# An antibody Fv against acylphosphatase

Target, acylphosphatase: MKSNEKTIMHATINVYGHVQGVSFRAYTRRKAQELDLKGYVKNLRDGTVLIEVEGPKDKIKQLYEWAKTSGSPASEVSGADISWSAQLKNYKIFQIELF

Starting Fv (H: heavy, L: light, each numbered sequentially; unprefixed residues are the target's): VH: QVQLVQSGAEVKKPGASVKVSCKASGYDFGSYDMSWVRQAPGQGLEWMGVILANGGTNYAQKLQGRVTMTTDTSTSTAYMELRSLRSDDTAVYYCARTEDDVLEVWGQGTTVTVSS VL: DIQMTQSPSSLSASVGDRVTITCRASEDIDILLSWYQQKPGKAPKLLIYAASRLQTGVPSRFSGSGSGTDFTLTISSLQPEDFATYYCQQYYGPTTFGQGTKLEIK

Computed backbone of the complex, before any changes:
């Protein structure tokens, strides 16, 4: 029986609130690296943070819960969304992207 | 065509406040952030803070409690107010149109002199 | 706070010289570093962002490199209009600037 935990998934996470200009991307990169996740984090013009991430579903959920409930020390997260996909982009590292 | 035009020089006494304006033109004002940076005479650049397009603000820790940044979208104007002025607040104050924490276009600067 | 240390504090060079200026971050800042040029009595001007991306309208003799903690601004053939003070900026955490590097005519 194959473990669901070995399946690599793609997820899109949107984070809302006071989340730009508070080092949110830096802390996201650190957390993603701790979880051995690949992808990127980016500020969007509408004031939100976008995370595109690939890895085991349970590790992505840990990143999502951290982003939703904690974020960076100076942030004030008002909410977050997550969307799943099996369509992989095959990221090799987790990086910060700019506009 | 992007242009930031700041208000004129100010002379203030210690304990007073100053409010510098920064009028923007040539772009969609509500789609960009505005940073404020100051430079004391003969010194380097010091980041003061940023007001985001959505109205959120982040201030430098040393200025927390003394600075307020606001915008008026109807006039495409950003404002920076610094209260409880001290002589070491003497500087040129710059606004800068900001995207993703990059200070892309700068105003001409406003000299503020604080002396008794 | 993330400290940015520029080297050298000042240098003298001649027109046509290749010049390098360095910036070191006190911790890994990825590529979140920009370079600014400031001439006396004028506002700073953005040259390079994201460590290596040239801003529109900036001459191609300017280039940037580096990631993590060590970054370099290079001017491949110095022109008379390049004599200025140069600042790096990190934006991985709350923005901080380097102390500046003054480039003078020899």
């Amino acid at each position: 029986m194959k473990s669901n935990e070995k399946t690599i998934m793609h997820a899109t996470i949107n984070v809302y609130g006071h989340v730009q200009g508070v080092s949110f991307r830096a802390y996201t990169r650190r957390k993603a690296q701790e979880l051995d996740l690949k992808g990127y984090v980016k500020n969007l013009r509408d004031g939100t943070v976008l995370i595109e991430v690939e890895g085991p579903k349970d590790k992505i959920k840990q990143l999502y819960e951290w982003a939703k409930t904690s974020g960076s020390p100076a942030s004030e997260v008002s909410g977050a969304d997550i969307s799943w996909s099996a369509q992989l982009k095959n990221y090799k590292i987790f990086q910060i992207e700019l506009f | 065509q992007v242009q930031l035009v700041q208000s004129g020089a100010e002379v203030k006494k210690p304990g007073a406040s100053v409010k510098v304006s920064c009028k923007a033109s040539g772009y969609d004002f509500g789609s960009y952030d505005m940073s404020w940076v100051r430079q004391a005479p003969g010194q380097g650049l010091e980041w003061m803070g940023v007001i985001l397009a959505n109205g959120g603000t982040n201030y430098a820790q040393k200025l927390q409690g003394r600075v307020t940044m606001t915008t008026d979208t109807s006039t495409s104007t950003a404002y920076m107010e610094l209260r409880s002025l001290r002589s070491d607040d003497t500087a040129v104050y710059y606004c800068a149109r900001t995207e993703d924490d990059v200070l892309e276009v700068w105003g001409q600067g406003t000299t503020v002199t604080v002396s008794s | 706070d993330i400290q940015m240390t520029q080297s050298p504090s000042s240098l003298s060079a001649s027109v046509g010289d290749r010049v390098t200026i360095t910036c070191r971050a006190s911790e890994d800042i990825d590529i979140l570093l920009s370079w600014y040029q400031q001439k006396p009595g004028k506002a700073p001007k953005l040259l390079i962002y994201a460590a290596s991306r040239l801003q529109t309208g900036v001459p191609s003799r300017f280039s940037g490199s580096g990631s993590g903690t060590d970054f370099t601004l290079t001017i491949s053939s110095l022109q008379p209009e390049d004599f200025a003070t140069y600042y790096c900026q990190q934006y991985y955490g709350p923005t901080t600037f380097g102390q500046g590097t003054k480039l003078e005519i020899k």

Nothing was tested in the lab, so all structures and effects on binding are predictions.

## CDR-H3 and CDR-L3

The first design carried H:E99R, replacing a glutamate that formed a salt bridge with R45 and packed against F99. It ranked better than the start and became the running best. The arginine still lay against F99, and H:N58 gained contact with G21. Since the substitution put a positive charge near R45, the contacts do not readily explain the gain.

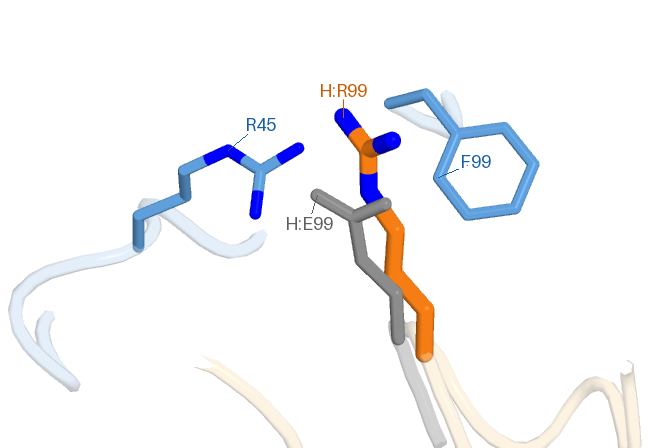
H:E99R beside R45 and F99, with the old side chain gray, the new one orange and target residues blue. Here and below, any dashes link polar atoms that lie close in one sampled model; the text goes by what most predictions agree on, which may be fewer bonds.

L:G93I replaced a glycine that only grazed S23. The modelled interface improved, and the substitution was kept. Isoleucine packed against the helix at A26 and Y27, and this added nonpolar contact probably outweighed the hydrogen bonds lost from H:N58 to H18 and from L:Y92 to the A26 backbone.

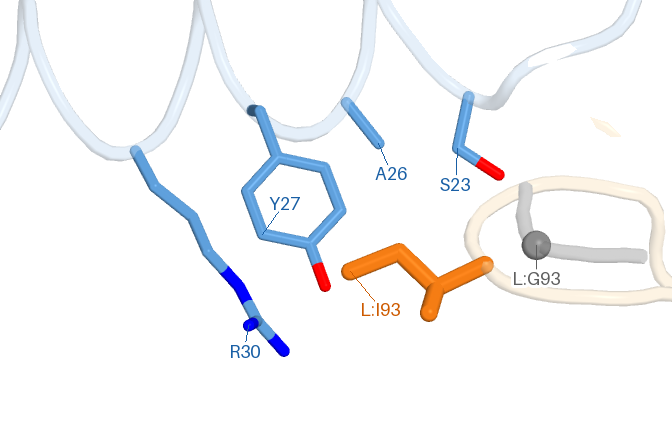
L:G93I with S23, A26, Y27 and R30.

In H:G56L + H:D101Y + L:Y92Q, the glycine had brushed H18, the aspartate had paired with R25, and the tyrosine had packed on A26 and I96 while hydrogen-bonding to R29. This design ranked worse and was dropped. The pose shifted: H:L56 found no stable partner, H:Y101 lay against G21 and L:Q92 bonded to S23 through its backbone. Contacts from H:L52 to Q20, H:N58 to G21 and L:E27 to R30 were lost, and no single substitution could be blamed.

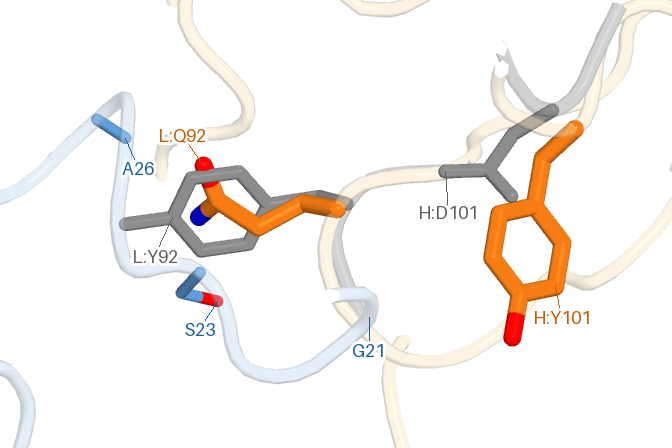
L:Y92Q and H:D101Y near G21, S23 and A26, with the old binder superimposed on the new pose.

L:A50V + L:I93Q changed an alanine resting on L98 and the isoleucine on A26 and Y27. Predicted binding was sharply reduced, so neither was kept. Valine still reached L98, but glutamine only skimmed S23 and A26, and the salt bridge from L:E27 to R30 disappeared. Lost helix packing was the likelier cause, though the valine was never tested alone.

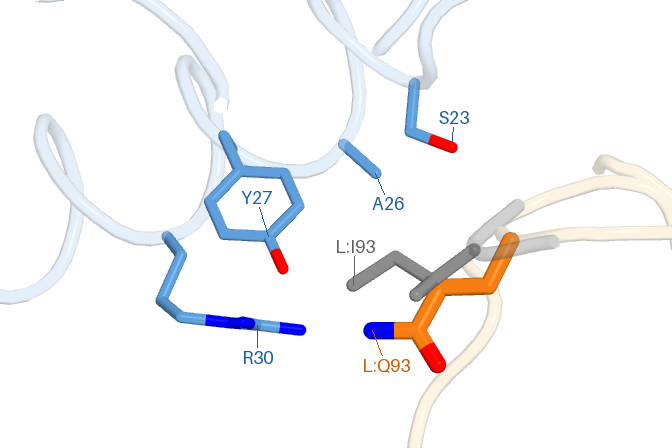
L:I93Q with S23, A26, Y27 and R30.

## CDR-H2 and the rim of the interface

H:G56Y + H:V102I enlarged the glycine beside H18 and a valine with no steady contact. The pair was predicted to bind more tightly and joined the running best. Tyrosine covered G17 and H18, isoleucine reached F99, and H:N58 regained its bond to H18, while L:I93 moved from A26 and Y27 to S23. Either substitution may have helped by filling unused space.

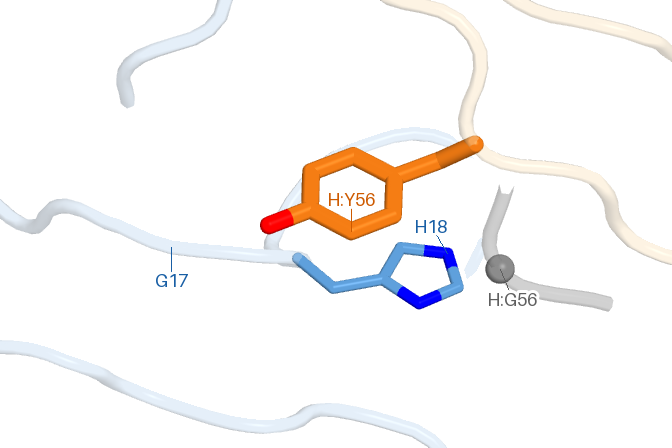
H:G56Y with G17 and H18.

H:L52F put a ring in place of the leucine packed against Q20. The predicted effect was negative, and leucine stayed. Phenylalanine touched both Q20 and G21, but H:N58 lost its bond to H18, suggesting that the extra bulk disturbed a neighbouring contact.

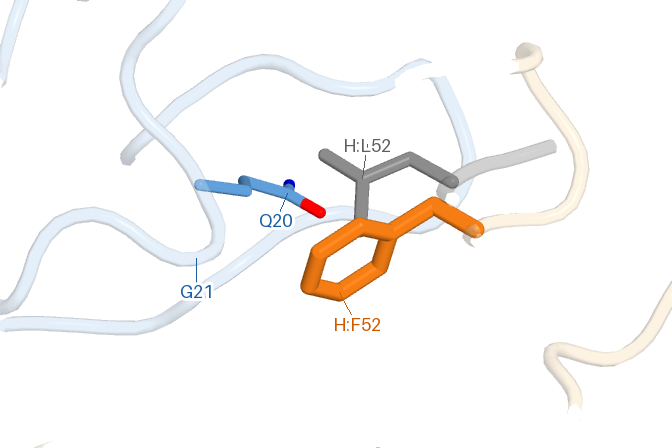
H:L52F with Q20 and G21.

H:S31D + H:Y56F + L:Y92R altered a serine whose backbone bonded to R45, the tyrosine on G17 and H18, and the tyrosine touching A26, R29 and I96. The modelled interface deteriorated, and the design was set aside. H:D31 gained a salt bridge with R45 and H:F56 kept the ring contacts. However, L:R92 gave up R29 and I96 and sat near the like-charged R30, which lost its pairing with L:E27. Both designs that removed L:Y92 had lost ground, hinting that its ring and hydroxyl mattered.

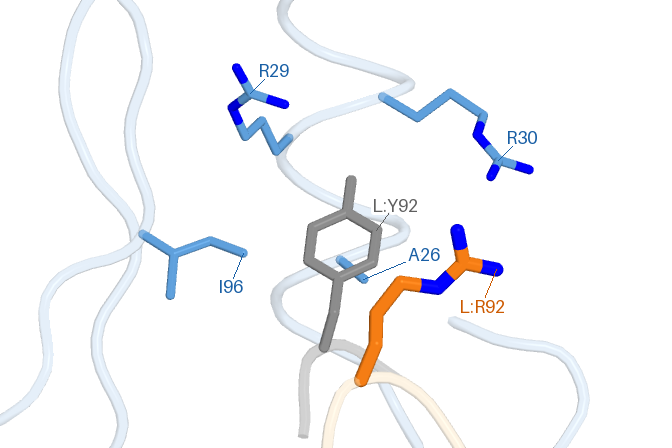
L:Y92R with A26, R29, R30 and I96.

## Around R25, R29 and R45

L:D28N neutralized an aspartate that formed a salt bridge with R29. It was predicted to bind more weakly and was discarded. Asparagine hardly reached R29, and because the two side chains are similar in shape, the missing charge was the probable cause.

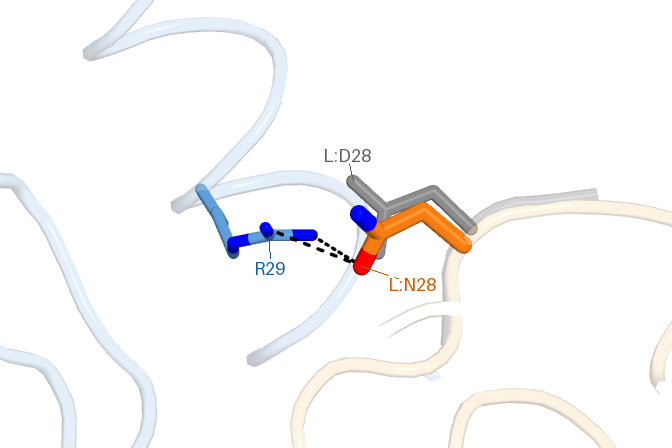
L:D28N with R29.

H:D101E + L:Y49R lengthened the aspartate paired with R25 and replaced a framework tyrosine lying on F99. Predicted binding was essentially unchanged, and the running best stood. Glutamate only brushed G21 and R25, L:R49 had no steady partner, and H:I102 left F99. New contacts from L:L32 and L:Y91 to L98, and from L:R53 to the F99 backbone, may have compensated.

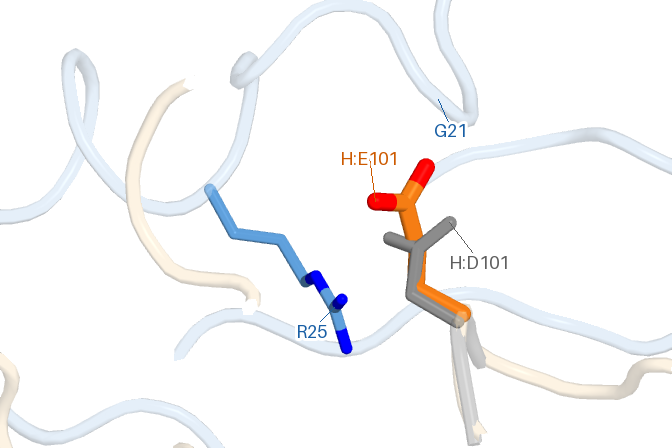
H:D101E with G21 and R25.

H:D101E + L:P94G combined the same change at the R25 salt bridge with removal of a proline that grazed S23. This design ranked better, and both were carried forward. Glutamate again lost the bridge, but the L:G94 backbone bonded to S23 and L:I93 returned to A26 and Y27. Unlike proline, glycine has a backbone NH and is flexible, which may have let CDR-L3 settle, although its effect was not isolated.

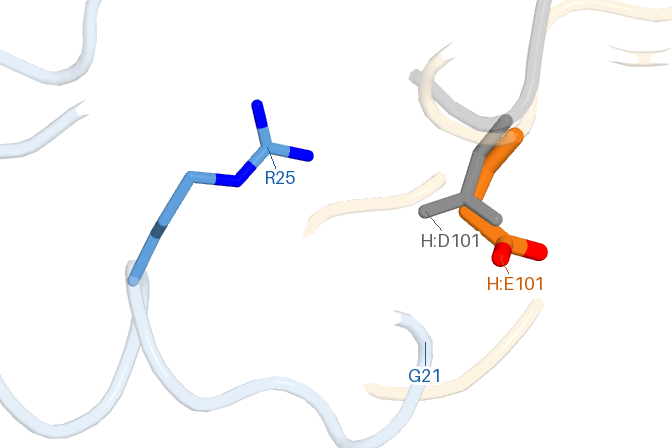
H:D101E with G21 and R25.

H:S31D + L:I31N + L:S52N changed a serine now just brushing R45 and two residues without steady contacts. The predicted effect was neutral, and none was adopted. H:D31 formed no salt bridge this time, L:N31 only grazed I96 and L:N52 found no partner, so these positions appeared peripheral.

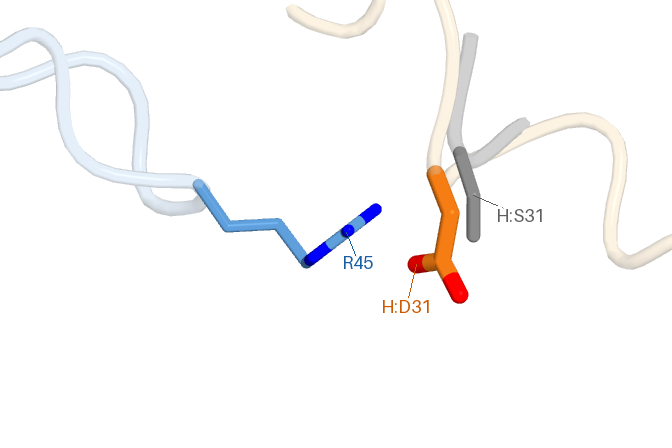
H:S31D with R45.

H:R99G + H:E101D removed the arginine against F99 and near R45, and reverted the glutamate that skimmed G21. It ranked about level with the running best, which was retained. The salt bridge to R25 returned, while H:G99, H:I102 and L:Y49 made little or no contact with F99. Gain and loss may have cancelled.

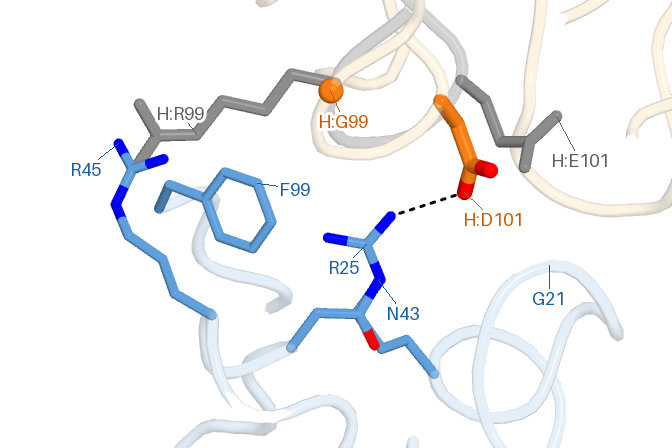
H:E101D and H:R99G with G21, R25, N43, R45 and F99.

## CDR-L1, CDR-H3 and the target's C-terminal stretch

L:D30E + L:Y49W enlarged an aspartate, which paired with R29 and bonded to the I96 backbone, and the tyrosine on F99. The modelled interface was no better or worse, so the pair was left out. Glutamate lost the salt bridge but kept the backbone bond and packed on R29, Q95 and I96. Tryptophan appeared simply to take over the F99 contact.

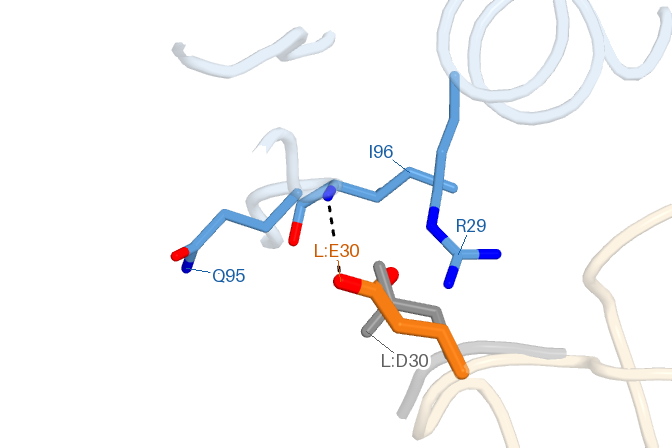
L:D30E with R29, Q95 and I96.

L:D30N removed the charge from that same partner of R29 and I96. Predicted binding stayed about the same, and the substitution was not kept. Asparagine packed on R29 with neither the salt bridge nor the backbone bond. Unlike L:D28, this acid seemed dispensable.

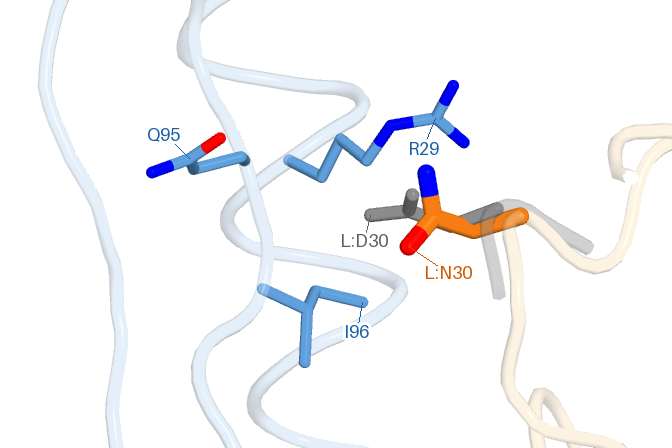
L:D30N with R29, Q95 and I96.

H:E104Q + L:D30A + L:I31N shortened that aspartate and changed two residues lacking steady contacts. Predicted binding improved, making this the running best. The new side chains only grazed F99, R29 and I96 respectively, while H:R99 gained packing against R45. These contacts did not clearly explain the gain or assign it to one substitution.

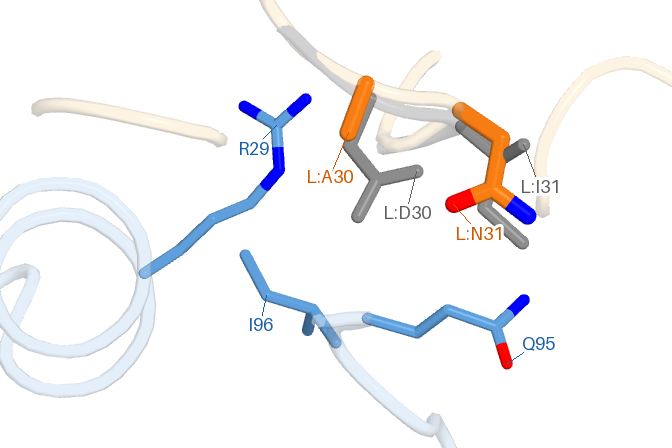
L:D30A and L:I31N with R29, Q95 and I96.

H:D100G removed an aspartate that paired with R25, packed on R25 and L98, and hydrogen-bonded to N43 and the F99 backbone. The design ranked worse and was dropped. Glycine left only a faint contact with R25, so the decline probably reflected the loss of that whole network.

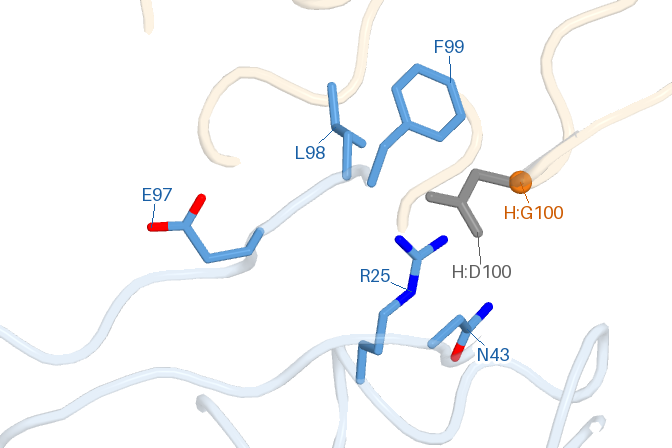
H:D100G with R25, N43, E97, L98 and F99.

H:L52H + H:Y56A + L:L32R replaced the leucine on Q20, the tyrosine on G17 and H18, and the leucine on I96. It was predicted to bind far more weakly and was not kept. Histidine moved to G21, alanine scarcely reached H18, and arginine stayed on I96 but brought its charge near R25. H:N58 and H:D100 also lost their bonds to H18 and N43. Lost packing and charge repulsion may both have contributed.

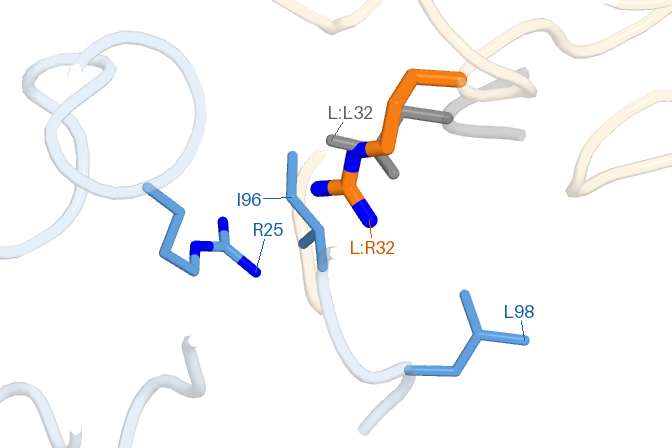
L:L32R with R25, I96 and L98.

## What the target wants from a binder

The best design combined H:G56Y + H:E99R + H:D101E + H:V102I + H:E104Q with L:D30A + L:I31N + L:G93I + L:P94G. It ranked far better than the start, with a confidently predicted interface.

Final Fv: VH: QVQLVQSGAEVKKPGASVKVSCKASGYDFGSYDMSWVRQAPGQGLEWMGVILANGYTNYAQKLQGRVTMTTDTSTSTAYMELRSLRSDDTAVYYCARTRDEILQVWGQGTTVTVSS VL: DIQMTQSPSSLSASVGDRVTITCRASEDIANLLSWYQQKPGKAPKLLIYAASRLQTGVPSRFSGSGSGTDFTLTISSLQPEDFATYYCQQYYIGTTFGQGTKLEIK

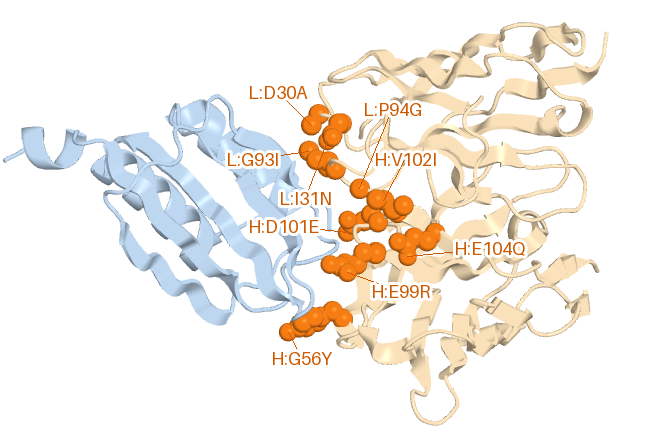
The final complex, with the target pale blue, the binder pale orange and side chains that differ from the start as orange spheres.

The predictions favored acids at particular sites: H:D100 between R25, N43 and the F99 backbone, and L:D28 against R29. L:E27 was never substituted, but its pairing with R30 vanished in several poorer designs. Other salt bridges, from H:E99, H:D101 and L:D30, proved expendable.

They also favored nonpolar packing, most directly from L:I93 against S23, A26 and Y27, and leucine over phenylalanine at H:L52 beside Q20. Evidence from combined substitutions supported H:Y56 over G17 and H18, H:I102 on F99, L:Y92 across A26, R29 and I96, and a flexible L:G94 by S23.

The changes to avoid were removing the acid at H:D100 or L:D28, crowding H:L52 and, less certainly, putting polar residues at L:Y92 or L:I93 or arginine at L:L32 near R25. Like charge was not always penalized, since H:R99 remained beside R45 in the best design.